The target is an HTH psq-type domain-containing protein.

Target sequence: MREKHGMTGSRLYNIYRNMNQRCHNPKNTSFNKYGDKGIEVCTEWRNSPTAFMDWALDNGYSDKLTIDRVDPLDGYHPSNCRWIPLEENSRRASAGRKLVKGGKTPKLVNYNGKSQSMRDWADEFGIPYKTLHQRVRRHNGVIEEAFSILNKKERR

Starting binder sequence: MKEIELEETLDGIVYKAYYDGNYINIFAYEDGEFLEFSEFPADMIDELIEALSIALEEDEYDPKSLTAMRAYRILFRRLRREIRR

Modelled complex:
């Protein structure tokens, strides 16, 4: 017997809902990484939150873990899912990667007759991307000012 | 242990943040329908805010991601203020 209140409020139910949304709702921010690529939730789980939750409890779920696909090219089903530490997932993924649901669209930056991404410029100047980005901000987005000191003859 | 609930609406999406003392949970709803759920260790809140600020200045992300990132940054900053009050 299941209580509707417990299923709606449980963390495991929220993991279930989120999994279905990114696979099957085109409005979900992550759909282009999941459903659009053919990643699906298996029919048994789609039709039964209880089937998923029973599997989870029988297969090592705890409140400190989150769901992961062993083969990222396959969908969510019992033989392709495992439980991994939430803390490890959050700390290993950059905060930017964890918070970014869709893909990046690289913005090209023109300087000295060349056009390439900010990351490519950072690599060329031999400095961390974060350092270059903060320099551009310090110079109010004026690329010529931000880049000029990095392009001195005494470089590298 | 302090429990906090906050809400922000951005671009027609309602973001509800819940803090239970250890974790921050953010639920997103569009037109009343559940859209997504995200959870973060609360002890990372300063790092998350900093990463969001840097990422938002990069202007390299799709519009849906930018909306979510802006909402998260607002909610994390409000939540941090309430936690440290």
């Amino acid at each position: 017997m299941r209580e509707k209140h417990g299923m709606t409020g449980s963390r495991l139910y929220n993991i279930y809902r989120n999994m279905n949304q990114r696979c099957h709702n085109p409005k979900n921010t992550s759909f282009n990484k999941y459903g659009d690529k053919g990643i699906e939730v298996c029919t048994e789980w789609r039709n039964s939150p209880t089937a998923f939750m029973d599997w989870a409890l029988d297969n090592g779920y705890s409140d400190k873990l989150t769901i992961d696909r062993v083969d990222p090219l396959d969908g969510y089903h019992p033989s392709n899912c495992r439980w991994i530490p939430l803390e490890e997932n959050s700390r290993r993924a950059s905060a930017g990667r964890k918070l970014v649901k869709g893909g990046k669209t690289p913005k090209l930056v023109n300087y000295n007759g060349k056009s390439q991404s900010m990351r490519d410029w950072a690599d060329e100047f031999g400095i961390p991307y974060k350092t270059l980005h903060q320099r551009v901000r310090r110079h109010n987005g004026v690329i010529e000012e931000a880049f000029s000191i990095l392009n001195k003859k005494e470089r590298r | 242990m302090k429990e906090i609930e906050l809400e922000e609406t951005l671009d027609g999406i309602v973001y509800k943040a819940y803090y239970d003392g250890n974790y921050i949970n953010i639920f997103a709803y569009e037109d009343g329908e559940f859209l997504e759920f995200s959870e973060f260790p609360a002890d990372m809140i300063d790092e998350l805010i900093e990463a969001l600020s840097i990422a938002l200045e990069e202007d390299e992300y799709d519009p849906k991601s930018l909306t979510a990132m802006r909402a998260y940054r607002i909610l994390f900053r409000r939540l941090r203020r309430e936690i440290r009050r």

All structures and binding effects here are computed rather than measured, and may be mistaken.

The first mutant takes the starting binder as its template and changes E to Y at position 36 and S to W at position 38. E36 hydrogen-bonds to target T29, while S38 has no steady contact. Is this deleterious to binding?

Yes, it is predicted to be deleterious, and the template stays. The mutant has no reliable bound structure, perhaps because two large rings crowd the binder's fourth strand.

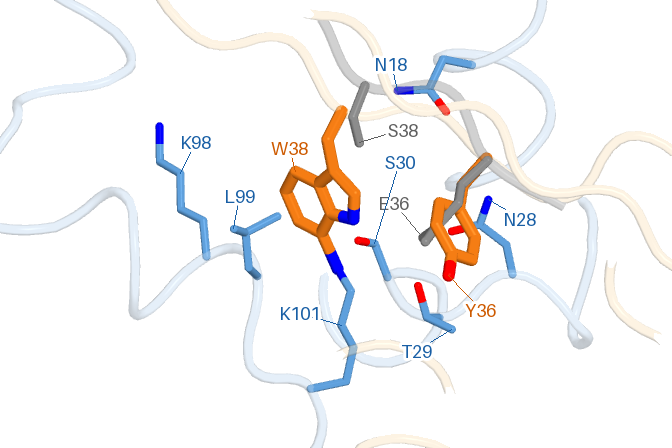
E to Y at position 36 and S to W at position 38 near target N18, T29 and L99, with old side chains gray, new ones orange and target residues blue. These views use one predicted model apiece and draw its polar contacts as dashes; the description keeps to bonds found in a majority of the models.

Would F to Y at position 37 with E to Q at position 60 be considered affinity-maturing? F37 lies against target N14 and N18, with a backbone hydrogen bond to N18. E60, in a loop, grazes target T105, K107 and Y129.

No, predicted affinity erodes, and both are dropped. The binding mode becomes uncertain; there may be no room for tyrosine's hydroxyl.

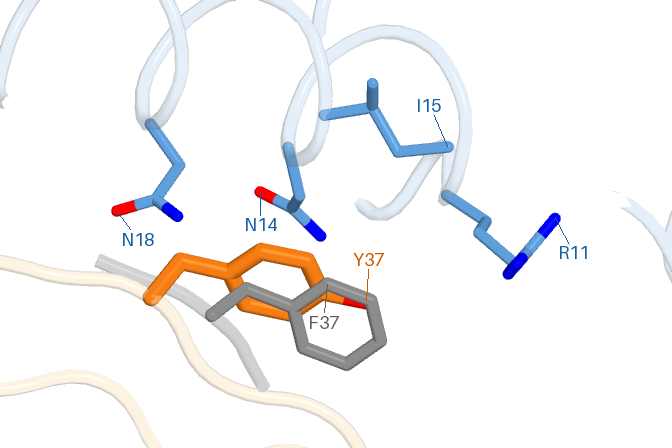
F to Y at position 37, near target N14, I15 and N18.

Should I worry that F to L at position 34 with E to R at position 60 might wreck binding? F34, on the fourth strand, covers target R17, N18 and Q21, while E60 is peripheral.

Yes, binding is predicted to worsen, so the template stands. No clear complex emerges. Leucine may cover this target helix less well than a flat ring.

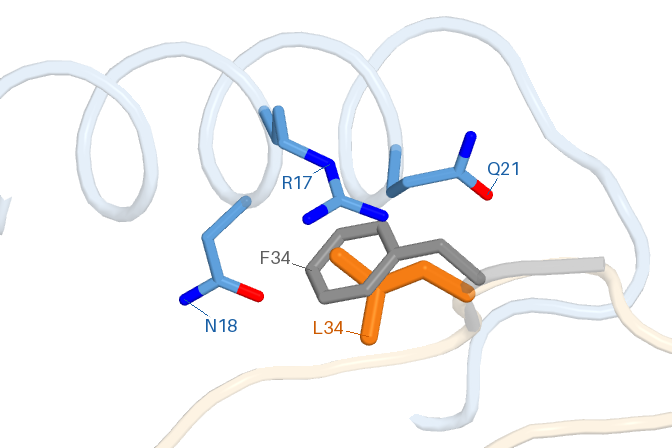
F to L at position 34, overlaid on the template's pose near target R17, N18 and Q21.

This mutant changes E to M at position 39, L to F at position 48, E to K at position 60 and D to N at position 62. E39 salt-bridges target R11 and touches L86, L48 meets target A95, and the two loop residues make little contact. Does the association become less stable?

Yes, the modelled association is less stable, and none is kept. Its geometry is unresolved, but removing three acids plausibly suits this basic surface poorly.

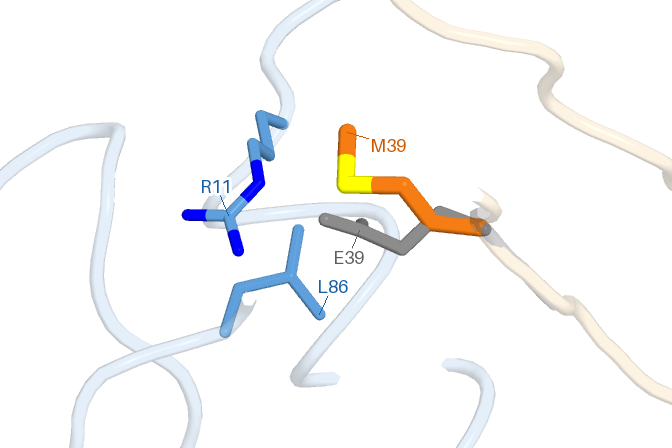
E to M at position 39, overlaid near target R11 and L86.

Can you tell me if Y to F at position 29 with E to R at position 58 compromises binding? Y29 has no steady partner. E58, in the first helix, rests on target Y129 and hydrogen-bonds to it, with a backbone bond to H133.

Yes, predicted binding is compromised, and the template stays. The mutant cannot be placed reliably; arginine may be repelled by target K104 and R119.

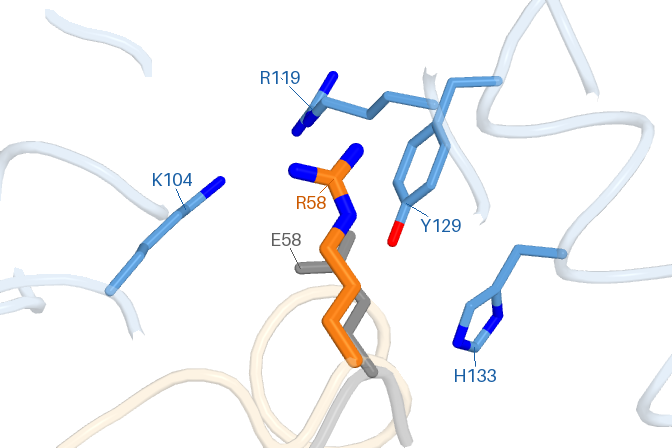
E to R at position 58, overlaid near target K104, R119, Y129 and H133.

Is E to T at position 39 with K to R at position 64 deleterious? E39 pairs with target R11, and binder K64, in the second helix, hydrogen-bonds to the backbone of target P26.

Yes, the pair is computed to be deleterious and is discarded. There is no dependable structure to inspect, but threonine cannot form the salt bridge, a plausible cost.

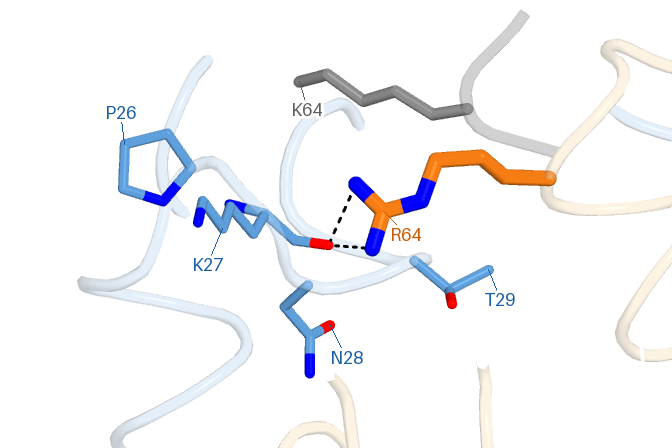
K to R at position 64, near target P26 through T29.

Would E to G at position 36 with S to V at position 65 mature affinity? E36 bonds to target T29, while S65 brushes target T29, V100 and K101.

No, affinity is expected to erode, and neither is retained. The fit is undetermined, though glycine's flexibility could loosen the strand, and valine is a modest helix former.

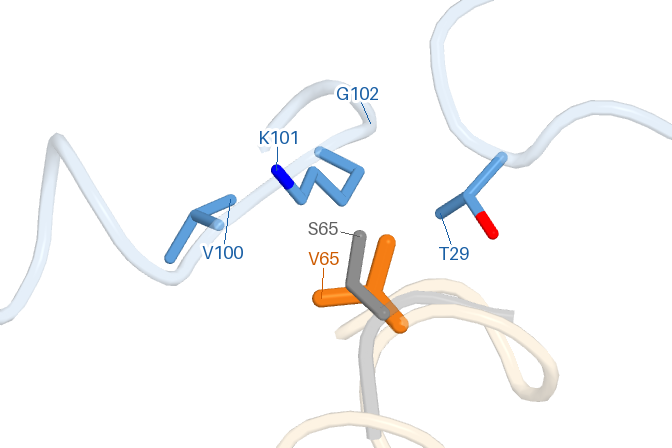
S to V at position 65, overlaid near target T29, V100 and K101.

Might I to L at position 54 with K to D at position 64 wreck binding? I54 leans on target K130, and binder K64 bonds to the backbone of target P26.

Yes, binding is predicted to worsen, leaving the template unchanged. No convincing arrangement appears. One possible reason is that aspartate cannot donate a hydrogen bond to a backbone carbonyl.

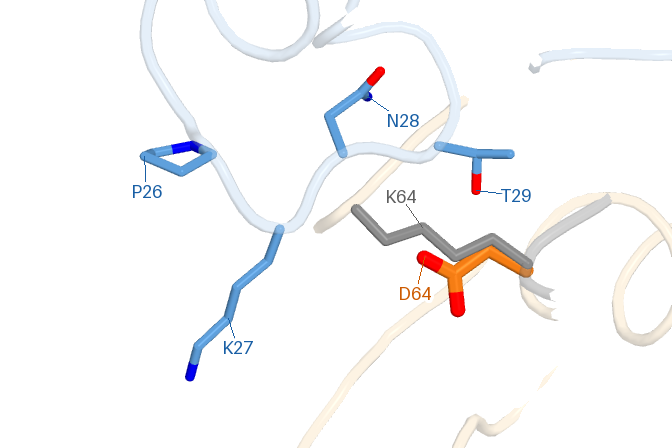
K to D at position 64, overlaid near target P26 through T29.

Does L to I at position 35 with D to W at position 62 destabilize the association? L35 sits against target K27 and N28, with a backbone hydrogen bond to N28. D62 has no steady contact.

Yes, the computed association is less stable, and both are set aside. With the pose in doubt, contacts offer no explanation; either altered branching or a bulky loop residue could interfere.

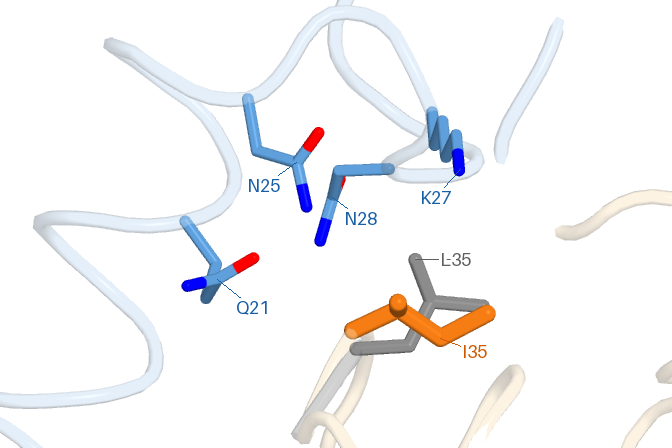
L to I at position 35, overlaid near target Q21, K27 and N28.

Can you tell me whether E to M at position 30 with F to W at position 34 compromises binding? E30 only skims target K27, while F34 covers target R17, N18 and Q21.

Yes, modelled binding is compromised, so the template remains. The complex is poorly defined. Tryptophan may be too large here, or the acid near target K27 may be missed.

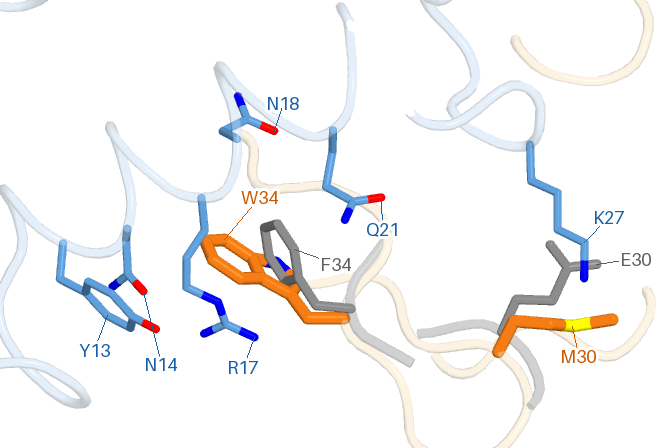
E to M at position 30 and F to W at position 34, overlaid near target R17, Q21 and K27.

Another mutant changes E to F at position 30, E to T at position 39, E to Q at position 58 and F to R at position 76. E39 engages target R11 and E58 target Y129, while E30 and F76 graze target K27 and L99, respectively. Is the set deleterious?

Yes, it is predicted to be deleterious and is dropped. No trustworthy pose results, possibly because the binder loses negative charge against a positive surface.

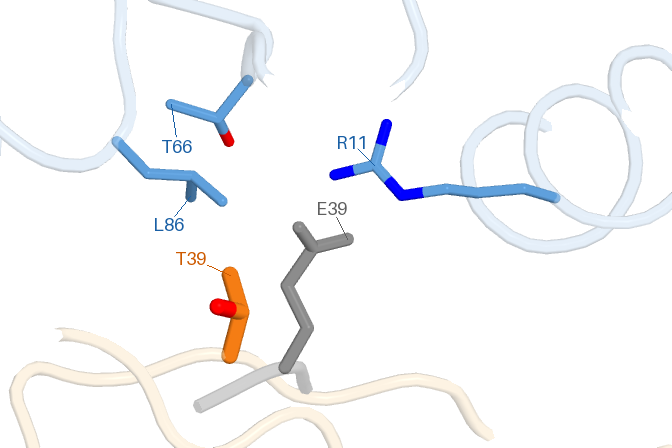
E to T at position 39, near target R11, T66 and L86.

Would E to Q at position 57 with E to N at position 58 count as affinity-maturing? E57 touches target H133 and salt-bridges R137, while E58 bonds to target Y129 and H133.

No, computed affinity erodes, and the template stays. Placement is again uncertain. Neutral amides probably substitute poorly for acids beside this basic helix.

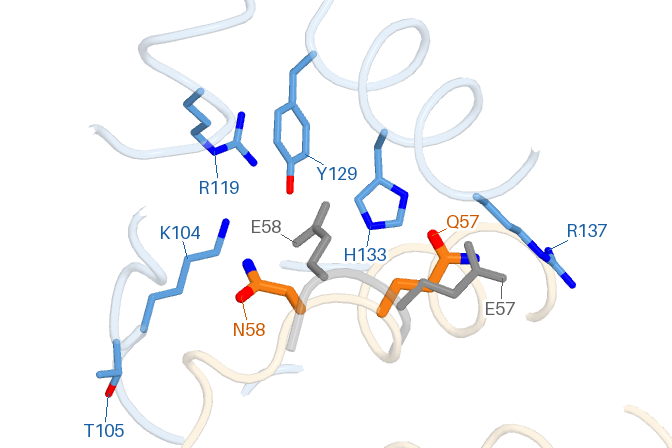
E to Q at position 57 and E to N at position 58, overlaid near target Y129, H133 and R137.

Should I worry about combining L to Q at position 35, F to K at position 40, A to V at position 51 and Y to F at position 61? L35 contacts target K27 and N28, F40 target L99, and Y61 target V100 and K104. A51 just reaches target G96.

Yes, binding is predicted to worsen, and none carries forward. The mutant finds no clear binding mode. Lysine beside the target's nonpolar L99 is one suspect among four.

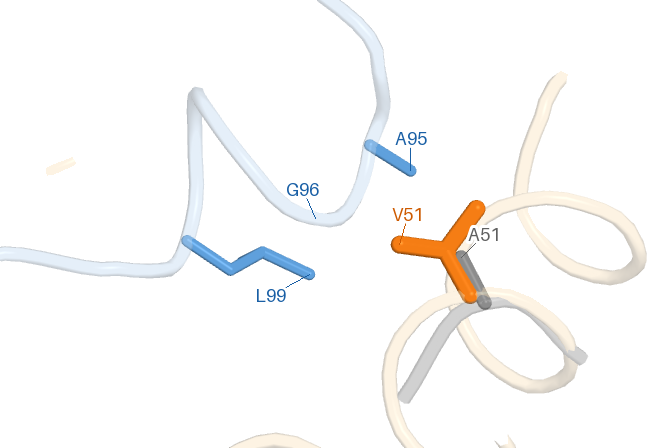
A to V at position 51, overlaid near target A95, G96 and L99.

Does E to S at position 36 with I to E at position 54 make the association less stable? E36 hydrogen-bonds to target T29, and I54 leans on target K130.

No, the predicted association becomes more stable, and this mutant becomes the template. S36 only brushes target N18 and N28, E54 has no steady partner, and binder Y18 now touches target M1. These contacts hardly explain the gain, though they suggest that the bond from position 36 is dispensable.

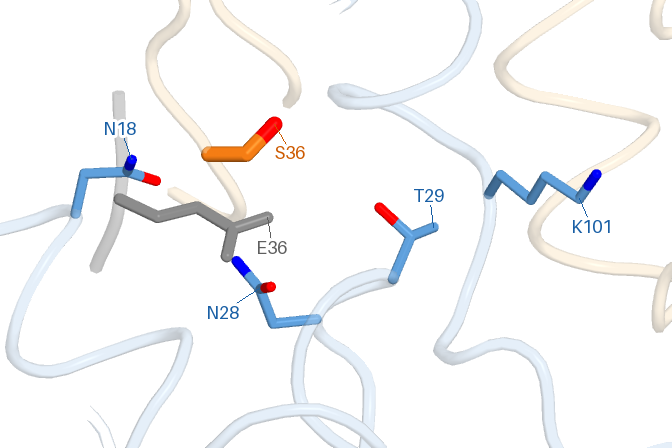
E to S at position 36, near target N18, N28 and T29.

On this template, a mutant changes F to Y at position 40, D to S at position 43, M to Y at position 44 and S to H at position 65. F40 rests on target L99, D43 salt-bridges target R91, M44 lies against target S90 and R91, and S65 skims target T29 and V100. Does this compromise binding?

It doesn't; it strengthens predicted binding, and all four enter the template. Y44 lies along target S90, R91, R92 and A95 and hydrogen-bonds to the backbone of E87, S90 and R92. S43 bonds to target R92, H65 meets target G103, and Y40 only grazes target L99. Binder E30 and E47 gain salt bridges to target K27 and R92, respectively, while binder P41 leaves target S90. The ring and hydroxyl of Y44 plausibly suit this exposed backbone, but no substitution is tested alone.

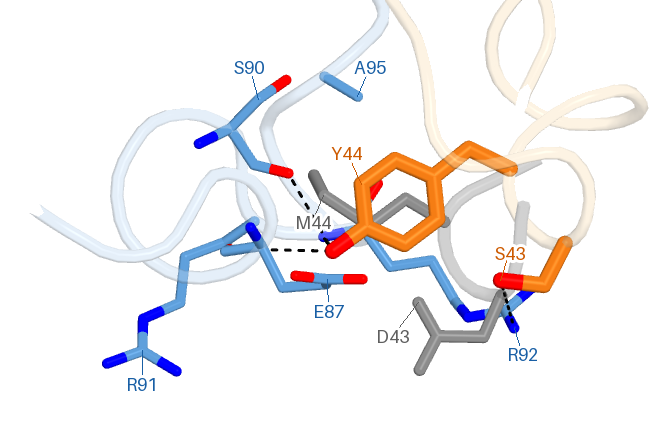
M to Y at position 44 and D to S at position 43, near target E87, S90, R91 and R92.

Is S to D at position 38 with A to D at position 51 deleterious? S38 has no steady contact, and A51 now sits against target G96.

No, it is predicted to be advantageous, and both join the template. D38 brushes target L99, and D51 rests on target A93. Binder E54 gains a salt bridge to target R97, and binder Y61 and K64 settle against target V100 and T29, respectively. S43 loses its bonds to target R92, and Y44 its contact with target R91. Neither new acid forms a salt bridge, so the benefit may come from general charge attraction and the adjusted fit.

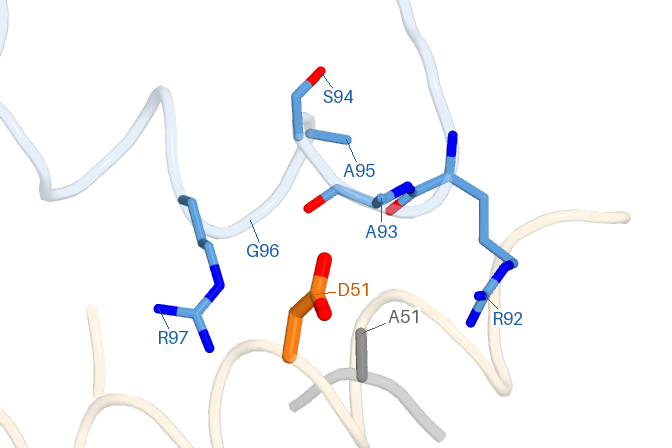
A to D at position 51, near target R92 through R97.

Would E to R at position 30 with F to I at position 37 be affinity-maturing? E30 now salt-bridges target K27, and F37 lies against target N14 and N18, with a backbone bond to N18.

No, predicted affinity erodes sharply, and the template is kept. I37 retains the same partners, but R30 has none. Binder E54 and D59 lose their salt bridges to target R97 and K104, while E60 gains one to target R119 and D51 touches target G96. Repulsion from target K27, a poorer fit without the aromatic ring, or both may be responsible.

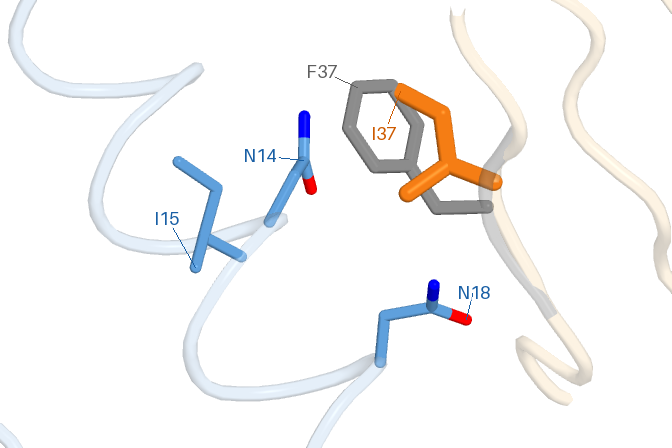
F to I at position 37, near target N14, I15 and N18.

Should I worry that N to Q at position 25 with M to Y at position 69 might wreck binding? Binder N25, on the third strand, has no steady contact, and M69 touches target V100.

No, it seems to leave predicted binding about the same, and the template stays. The pose shifts: Q25 grazes target R11, Y69 spans target L99 and V100, F37 adds target I15, and D51 adds target G96. E60 pairs with target R119 as E54 and D59 lose their salt bridges, so gains and losses may cancel. The previous mutant loses those same bridges, suggesting that they alone do not explain its large decline.

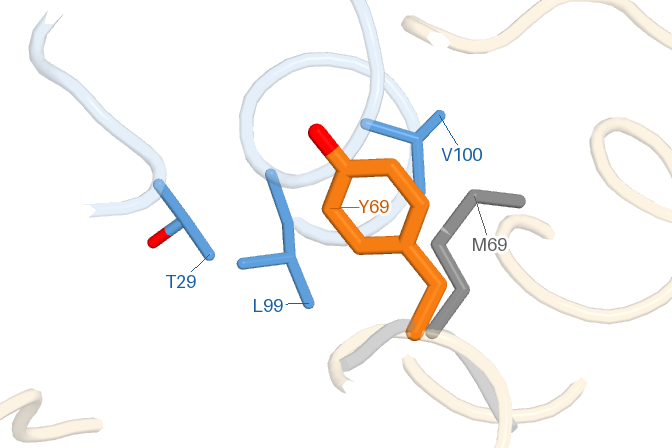
M to Y at position 69, with the template overlaid on the new pose, near target T29, L99 and V100.

The best design overall is the template carrying S36, D38, Y40, S43, Y44, D51, E54 and H65. It is predicted to bind far better than the starting binder, with a confidently modelled interface.

Final binder sequence: MKEIELEETLDGIVYKAYYDGNYINIFAYEDGEFLSFDEYPASYIDELIEDLSEALEEDEYDPKHLTAMRAYRILFRRLRREIRR

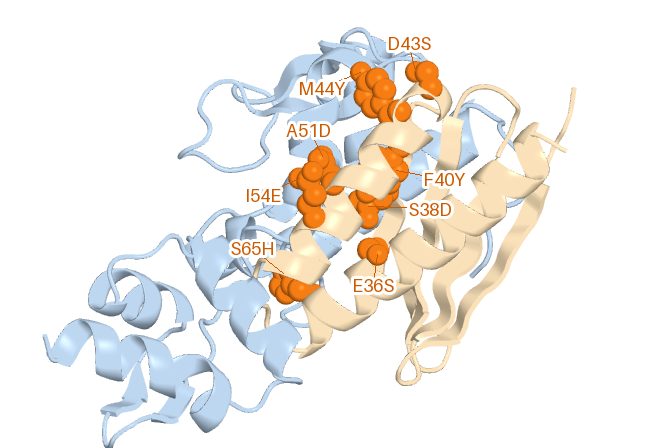
The final complex, with the target pale blue, the binder pale orange and the substituted side chains as orange spheres.

The predictions favor an acidic binder with well-fitted aromatic rings, although every mutant combines substitutions, so preferences at single positions are inferences. Along the fourth strand, they favor F34 and F37 against the target helix spanning N14 to Q21, leucine at position 35 beside target K27 and N28, and E39 paired with target R11. Serine at position 36 and aspartate at position 38 fit between them.

Elsewhere, they favor tyrosine at position 44 beside target S90, and acids at positions 30, 54, 57 and 59 facing target K27, R97, R137 and K104, respectively. E58 lies against target Y129, and L48 offers a nonpolar surface to target A95. Binder K64 donates a hydrogen bond to the target backbone, while Y61, H65, M69 and Y72 cover the target's L99 and V100 patch. The predictions argue against neutralizing or reversing the acids at positions 30, 39, 57 and 58, replacing either phenylalanine at positions 34 and 37, or placing large rings at positions 36 and 38 together.